The target is the C-terminal domain of a bacterial methylmalonyl-CoA mutase.

Target sequence: METAKKEKVRVLLTRHVFEGHDIGLRTIVNRCRESGIEVIYYPRFKDLNEVVKVAEEEDVGLIGISSSTGAHLYLSEVLISTLKEKGMVMPVIVGGIIPDKDASRLKGLGIAGVFGPGSSPEEVTSFILKLLDGH

Starting binder sequence: GMLEKLDEVGEEMKEKFEKILKLIDKAANGEKGYDAILKAQKIYVEQTKKLANVMDEFEEENLDDPEVVKKAEELLNEFYKGESTYRKKYLKLQ

Predicted structure:
């Protein structure tokens, strides 16, 4: 029998270790939860293998990482390639202090959305809902 | 002991931040700027992992030793100073 009903979508939101900007990410987590998104909040990661392991164990449909300290290109490249190697098809979004030139680079790596300091929690939440509804 | 581990991480961190800043300078001046940026970010991520691991070890065993606590705090302060310098220099590339 066809099950056309969409399941509640679980997302993983996390930030790179030593990031001092956790208030913004927690605000996004709260806004997502208010909109009915099940958020797995992993407060900080030392290693991308932690992120991939949690994403797999929790069966998430989207990963969001925050990096304001200049690691975003490398972290994104490794995360995207690791997900591909494991056959974990899901969108990845990146937030933080992201120069405009790097936003284009991130999208070229396969990052689905990039959110700088001017992005509101509502913008991020709406983008996540749109991505997950479209699948 | 822990003081020696903190000293070792601190000395390596100084060397790696110098290398990171030189890579950012190379990116500002060269056609291979993206490769230099990726290499700088990789070194930075490797250093954050090493720092995080030694800080976890410190927190498990040494919170009551004032000399070790002071050294750990100094190491963290040096990291954030290096990170701030790196971030400012990187943003100027744009």
């Amino acid at each position: 029998m066809e099950t056309a009903k969409k399941e509640k979508v679980r997302v993983l939101l996390t930030r790179h270790v030593f990031e001092g900007h956790d208030i913004g990410l927690r605000t996004i987590v709260n806004r997502c939860r208010e909109s009915g998104i099940e958020v797995i909040y992993y407060p900080r990661f030392k290693d991308l293998n932690e992120v991939v392991k949690v994403a797999e164990e929790e069966d998430v449909g989207l990963i969001g990482i925050s990096s304001s300290t200049g690691a975003h290109l490398y972290l994104s490249e490794v995360l995207i390639s690791t997900l591909k190697e494991k056959g974990m098809v899901m969108p990845v979004i990146v937030g933080g202090i992201i120069p405009d030139k790097d936003a284009s680079r991130l999208k070229g790596l396969g990052i689905a959305g990039v959110f700088g300091p001017g992005s509101s929690p509502e913008e991020v939440t709406s983008f996540i809902l749109k991505l997950l509804d479209g699948h | 002991g822990m003081l020696e581990k903190l000293d070792e991480v601190g000395e390596e961190m100084k060397e790696k931040f110098e290398k990171i800043l030189k890579l950012i300078d190379k990116a500002a001046n060269g056609e291979k700027g993206y490769d230099a940026i990726l290499k700088a970010q990789k070194i930075y991520v490797e250093q954050t992992k090493k720092l995080a691991n030694v800080m976890d070890e410190f927190e498990e065993e040494n919170l009551d030793d004032p000399e070790v606590v002071k050294k750990a705090e100094e190491l963290l302060n040096e990291f954030y100073k290096g990170e701030s310098t790196y971030r400012k220099k990187y943003l100027k590339l744009q």

Every structure and outcome here is a computed prediction, and none has been checked by experiment.

Our first mutant is L38E+A52V+Y86F, and its complex with the target is likely far looser than that of the starting design. In the binder's second helix, L38 rests against the target's L73 and Y74, and A52 against its F18 and K46. In the third helix, Y86 hydrogen-bonds to the target's G70 backbone. The mutant has no reliable pose, so we can only suspect the charge on a greasy patch, the added bulk or the missing hydroxyl.

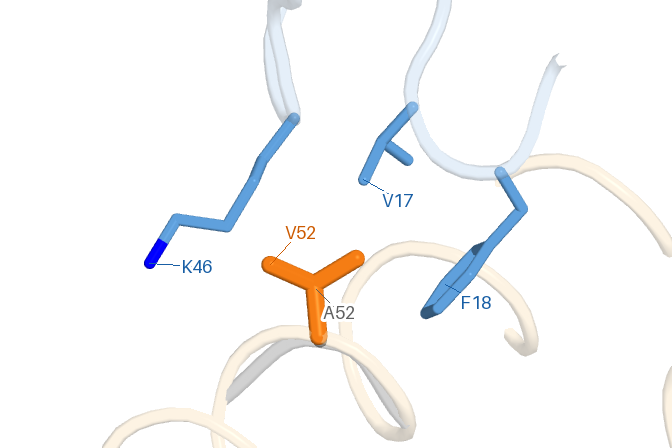
A52V near the target's V17, F18 and K46, with the mutant laid onto the earlier pose, the old side chain gray, the new one orange and target residues blue. Each close-up shows one of several predicted models, with close polar atoms joined by dashes; the text goes by what most predictions agree on, which may be fewer bonds.

What V45P+D56V is predicted to do to binding is weaken it greatly. Again no dependable pose emerges. The binder's V45 normally touches the target's Y74 and L75, and proline in mid-helix tends to break the backbone's hydrogen bonding. Valine at 56, meanwhile, cannot keep the salt bridge to the target's K46. Either loss could be costly.

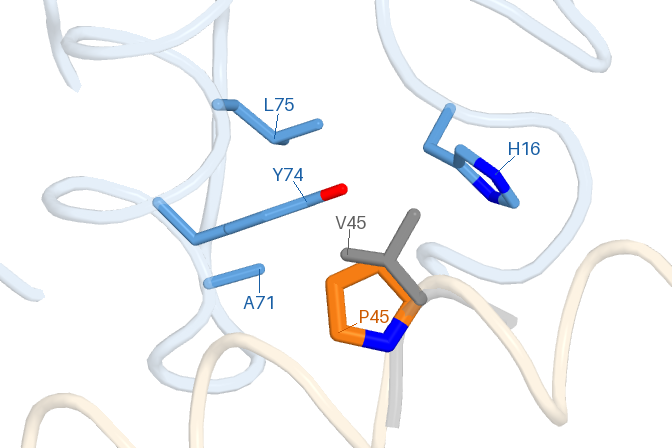
V45P beside the target's H16, A71, Y74 and L75.

Toward this target, T48V+L76W is expected to bind about as well as the starting design, which we keep. Valine gives up the binder's hydrogen bond from T48 to the target's H16 but still touches H16 and F18. Tryptophan at 76 reaches F18, while the binder's Y80 loses touch with it. So that hydrogen bond looks dispensable, unless the new packing compensates.

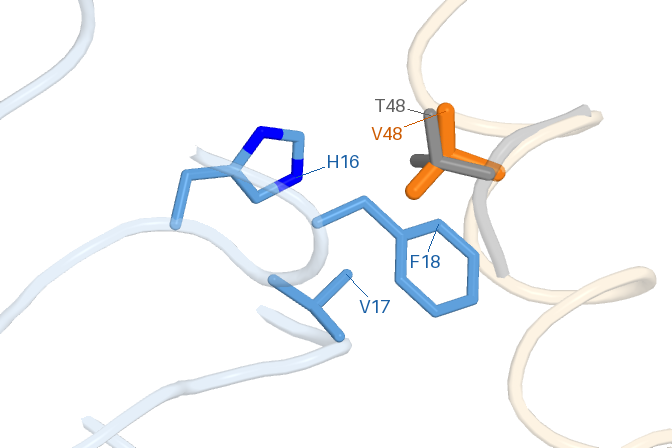
T48V beside the target's H16, V17 and F18.

With Q41R+K49M, the interface is likely far worse than the starting one. The binder's Q41 hydrogen-bonds to the target backbone at G70, H72, L73 and Y74, a job suited to an amide, which both donates and accepts. Arginine is longer and only donates. Methionine at 49 also removes a salt bridge to the target's D47. The mutant cannot be placed with confidence, so both remain suspects.

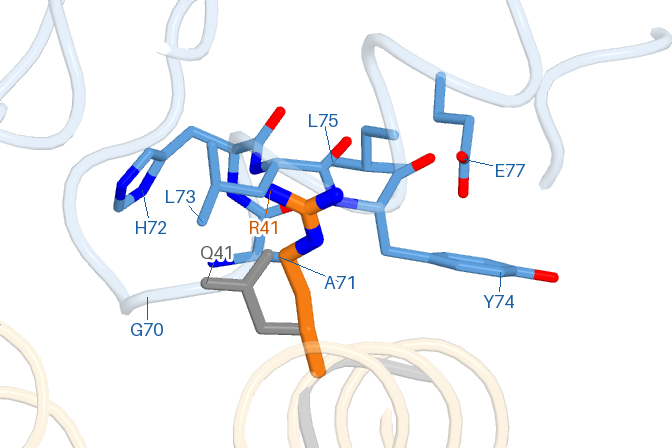
Q41R laid onto the earlier pose, beside the target's G70 through L75 and E77.

The complex formed with K49D+L51M is likely much looser than the starting one. Methionine keeps the contact that the binder's L51 makes with the target's F18. Aspartate at 49, though, loses the salt bridge to D47 and only grazes H16 and K46, and the binder's N53 lets go of K46 too. Putting an acid near an acid is the more plausible cause.

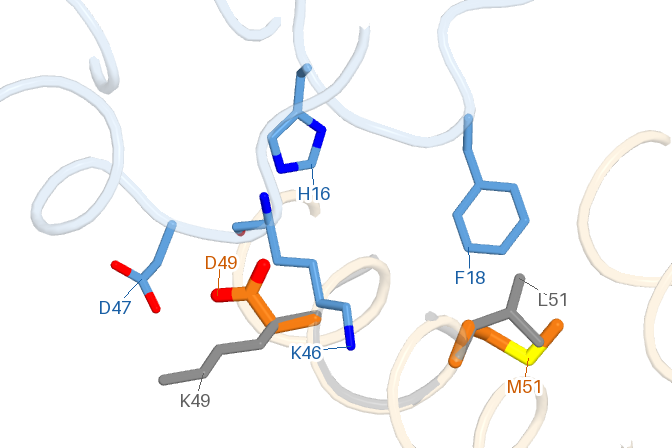
K49D and L51M beside the target's H16, F18, K46 and D47.

The predicted effect of T48A+Y80K+Q94N is to strengthen binding. Alanine at 48 drops the target's H16 but stays against F18, lysine at 80 makes no lasting contact, and the binder's terminal residue, now asparagine, settles against the target's P99. Alanine favors helices and may let this one sit more comfortably, but the contacts don't single out a cause. This becomes the best design so far, and all three changes carry forward.

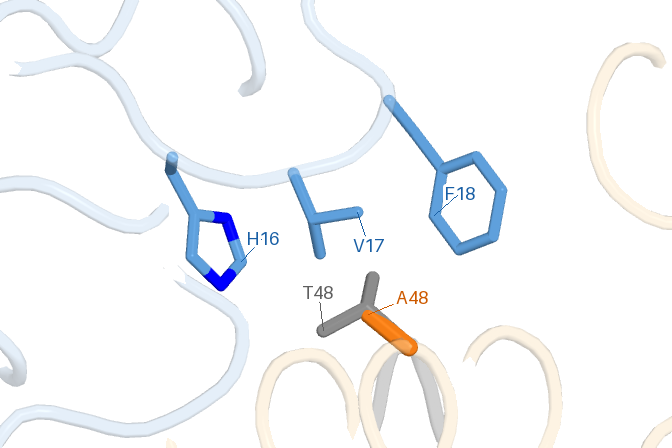
T48A beside the target's H16, V17 and F18.

Q41F+Y90H is expected to be a far worse binder than the best design so far. Phenylalanine still touches the target's G70 and A71, but its ring cannot make glutamine's hydrogen bonds to the backbone. Histidine at 90 loses the tyrosine's contact with the target's H72 and its hydrogen bond to D102, and touches G70 instead. The binder's Y86 also comes off G70, so the polar anchoring suffers on both helices.

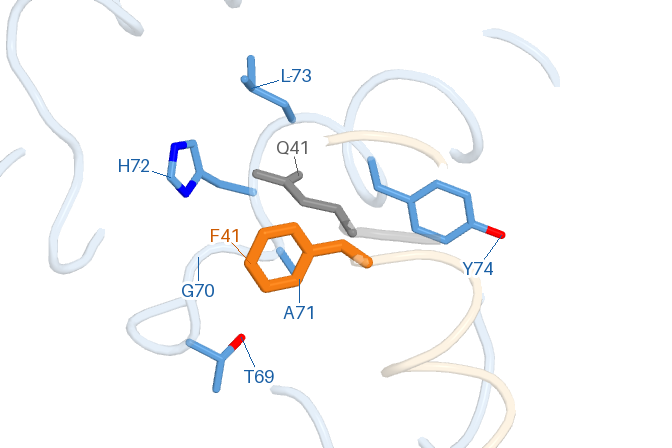
Q41F beside the target's T69 through Y74.

For Y34F+A52Y+E83N, the interface is likely far poorer than in the best design so far. Yet phenylalanine at 34 keeps the target's R105 and adds L73, tyrosine at 52 adds V17 to F18 and K46, and asparagine at 83 gains a hydrogen bond to the T69 backbone. The contacts don't explain this result. One guess is that a large ring crowds a spot that suits alanine.

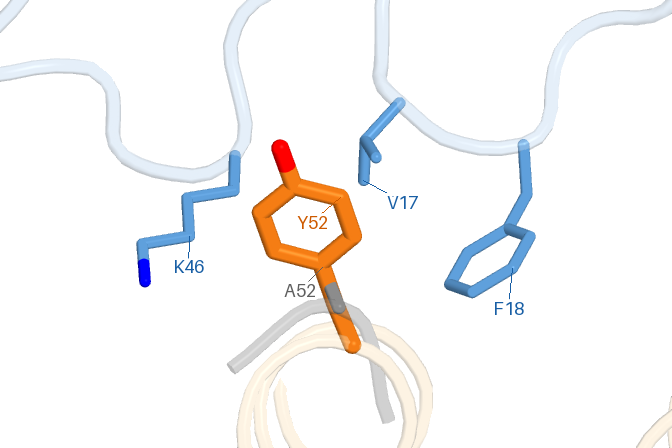
A52Y beside the target's V17, F18 and K46.

With Y90S+N94D, the complex is likely far looser than with the best design so far. Serine keeps a hydroxyl but lacks the reach, losing the target's H72 and D102 and merely brushing G70. Aspartate at 94 moves from the target's P99 to K101. This second setback involving position 90 suggests that the tyrosine's length and ring matter.

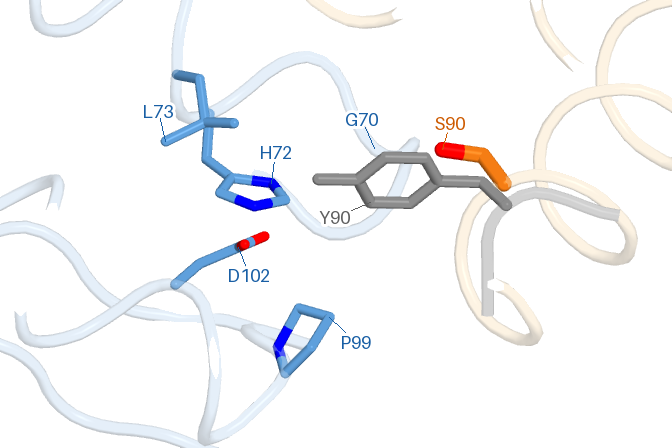
Y90S beside the target's G70, H72, L73, P99 and D102.

What L51Q+N94L does to predicted binding is weaken it. Both positions keep their partners, the target's F18 and P99 respectively, and the binder's L76 now touches F18 as well. The contact pattern therefore says little. A polar amide may simply be a poorer neighbor than leucine for an aromatic ring.

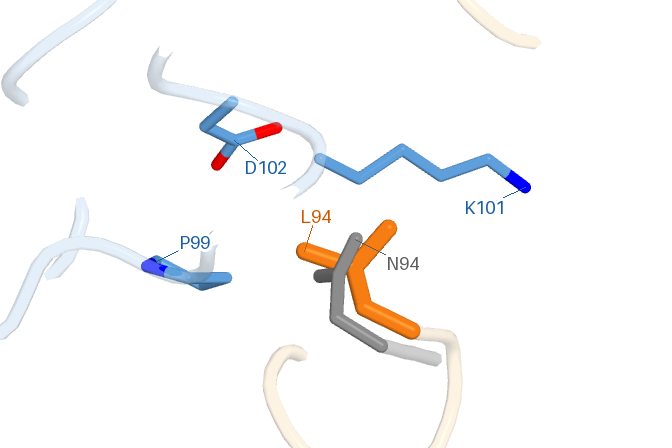
N94L beside the target's P99, K101 and D102.

Against this target, A52M+Y90M+L91E is modelled as a much worse binder than the best design so far. Methionine at 52 still meets the target's F18 and K46, but the binder's nearby A48 loses F18, which hints at crowding. Methionine at 90 holds neither H72 nor D102, and glutamate at 91 leaves P99 and hardly reaches I97. Positions 52 and 90 have both appeared in large setbacks before, and we cannot separate them here.

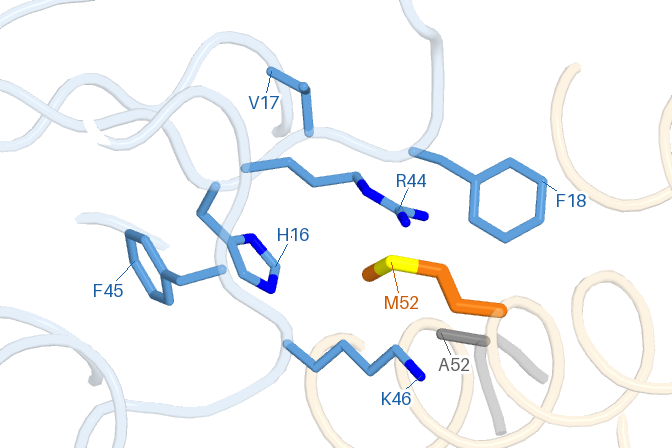
A52M beside the target's H16 to F18 and R44 to K46.

The interface of A48I+L51A+N53L is likely worse than that of the best design so far. Isoleucine at 48 touches the target's H16 instead of F18, alanine at 51 offers F18 less surface, and leucine at 53 trades a hydrogen bond with K46 for simple contact. The binder's Y44 also shifts from the target's A71 to the T69 backbone. A disturbed fit around F18 is a reasonable reading.

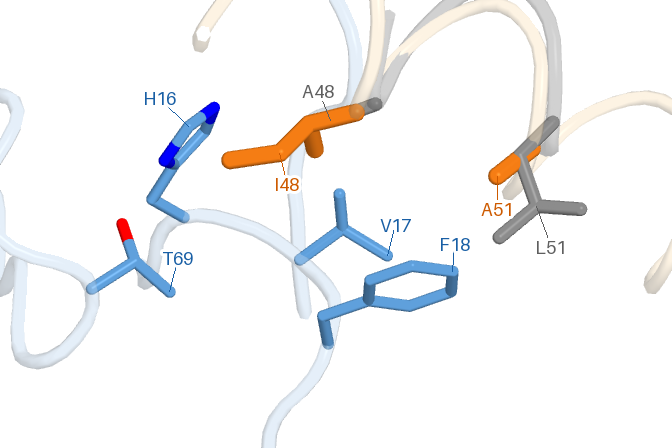
A48I and L51A beside the target's H16, V17, F18 and T69.

The complex with N53L+E83L+N94Q is likely about as tight as with the best design so far, which stays in place. Leucine at 53 again touches the target's K46 without a hydrogen bond, leucine at 83 keeps T69, and glutamine at 94 keeps P99. These positions seem tolerant, which points toward 48 or 51 as the trouble in the previous mutant.

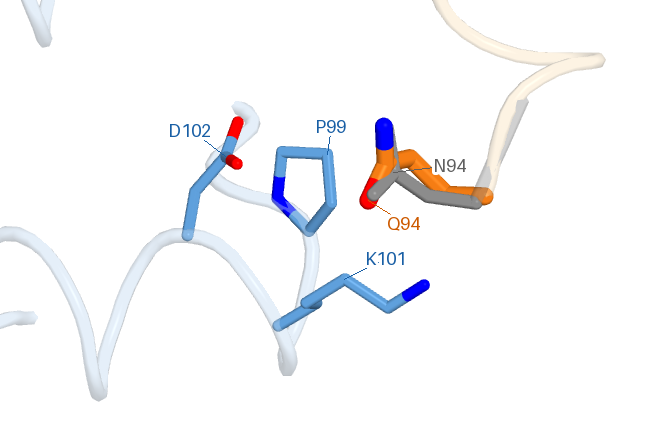
N94Q beside the target's P99, K101 and D102.

We expect K81E+E83Q to strengthen binding. Position 81 has no stable contact with the target before or after. Glutamine at 83 stays against the target's T69 and adds a hydrogen bond to the F18 backbone, plausibly because its amide can donate where glutamate cannot. The binder's R87 also gains a hydrogen bond to the target's S68 backbone. An indirect contribution from 81 remains possible, and we carry both changes forward as the new best design so far.

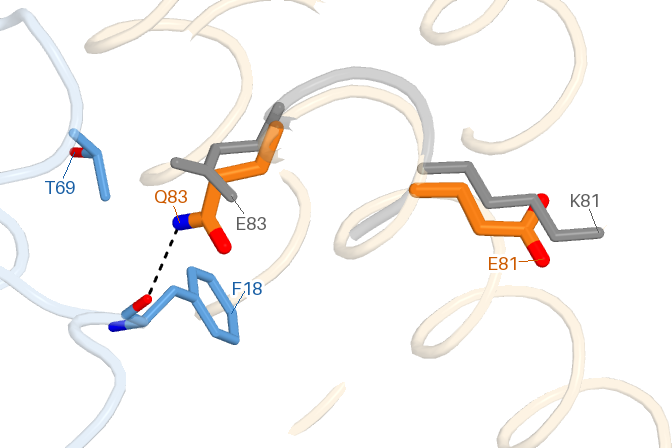
E83Q and K81E, with the target's F18 and T69.

Y44F+L76F+L93I is predicted to bind less well than the best design so far. Phenylalanine at 44 still lies against the target's T69 and A71, but without a hydroxyl it loses the hydrogen bond to T69. The binder's Q41 also loses its bond to the H72 backbone. Phenylalanine at 76 gains contact with F18, and position 93 gives up a faint touch on K101. The lost hydrogen bonds may outweigh the extra packing.

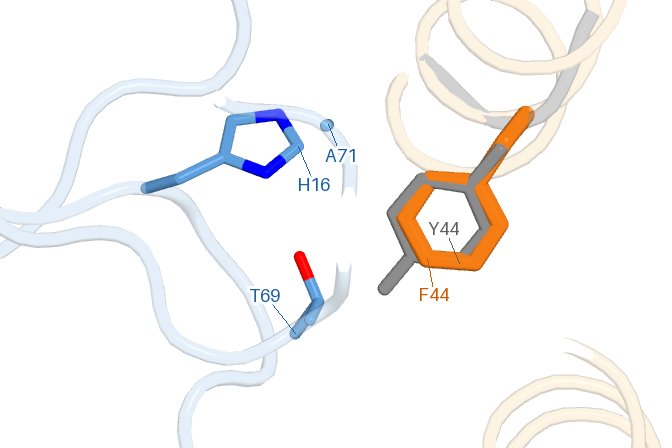
Y44F beside the target's H16, T69 and A71.

For N53D+R87L+L91N, the interface is likely on a par with the best design so far, so we keep none of these changes. Aspartate at 53 turns the hydrogen bond with the target's K46 into a salt bridge. Leucine at 87 swaps the bond to S68 for contact with T69, asparagine at 91 lets go of I97, and the binder's N94 leaves P99. Gains and losses may cancel, or these contacts may each matter little.

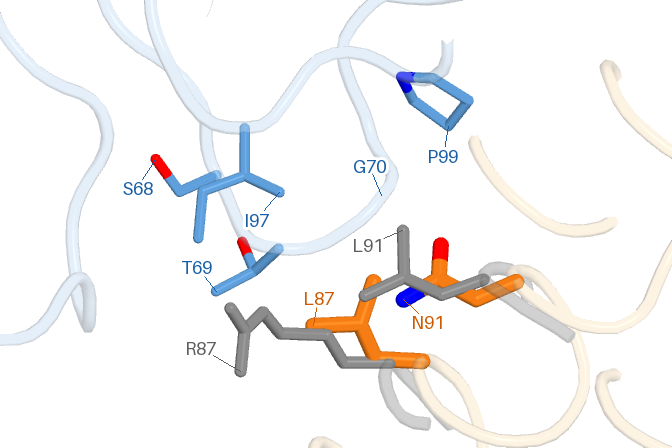
R87L and L91N beside the target's S68, T69, G70, I97 and P99.

The complex with E61L+V68I is likely no different from that with the best design so far. Neither binder position makes a lasting contact with the target, before or after, so an unchanged outcome makes sense, and these changes are dropped too.

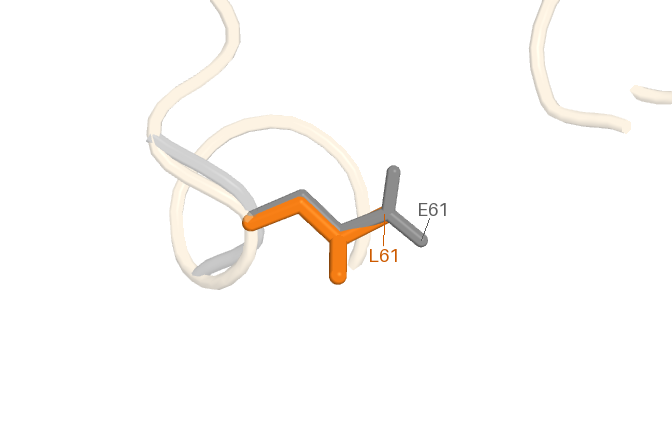
E61L, with no target residue near enough to be drawn.

The best design overall is therefore the starting binder with T48A+Y80K+K81E+E83Q+Q94N. It has a confidently modelled interface and is predicted to bind far better than the start.

Final binder sequence: GMLEKLDEVGEEMKEKFEKILKLIDKAANGEKGYDAILKAQKIYVEQAKKLANVMDEFEEENLDDPEVVKKAEELLNEFKEGQSTYRKKYLKLN

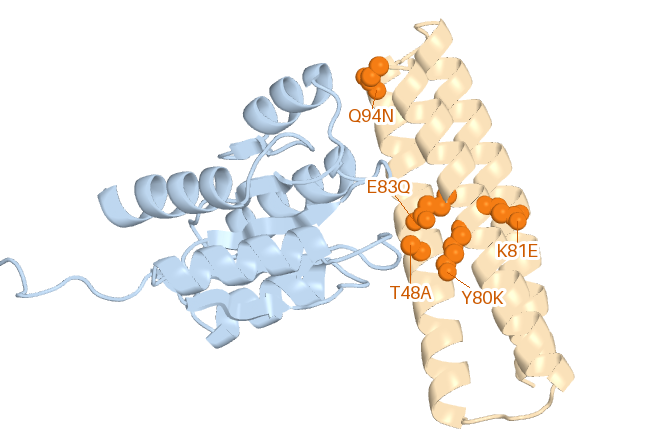
The whole final complex, with the target pale blue, the binder pale orange and the side chains that differ from the start as orange spheres.

So what does this target want? Since the changes always came in groups, each preference is an inference. The predictions favor a binder that hydrogen-bonds to the target's backbone, with glutamine at 41 for the stretch from G70 to Y74, tyrosine at 86 for G70 and glutamine at 83 for F18. They favor tyrosine at 90, long enough to lie against H72 and reach D102, and at 44, where the hydroxyl meets T69.

They also favor nonpolar side chains of the right size: the binder's L38 and V45 against the target's L73 to L75, and A48, L51, A52 and F79 around its F18. Charges should be complementary, with the binder's K49 facing the target's D47 and its D56 facing R44 and K46. Binder positions 53, 87, 91 and 94 appear more forgiving.

The predictions argue against enlarging A52, replacing Q41, L51 or Y90, placing an acid at 38 or 49, and putting proline in the binding helix. Extra contacts alone are a poor guide, since several mutants gain them and are still predicted to bind worse.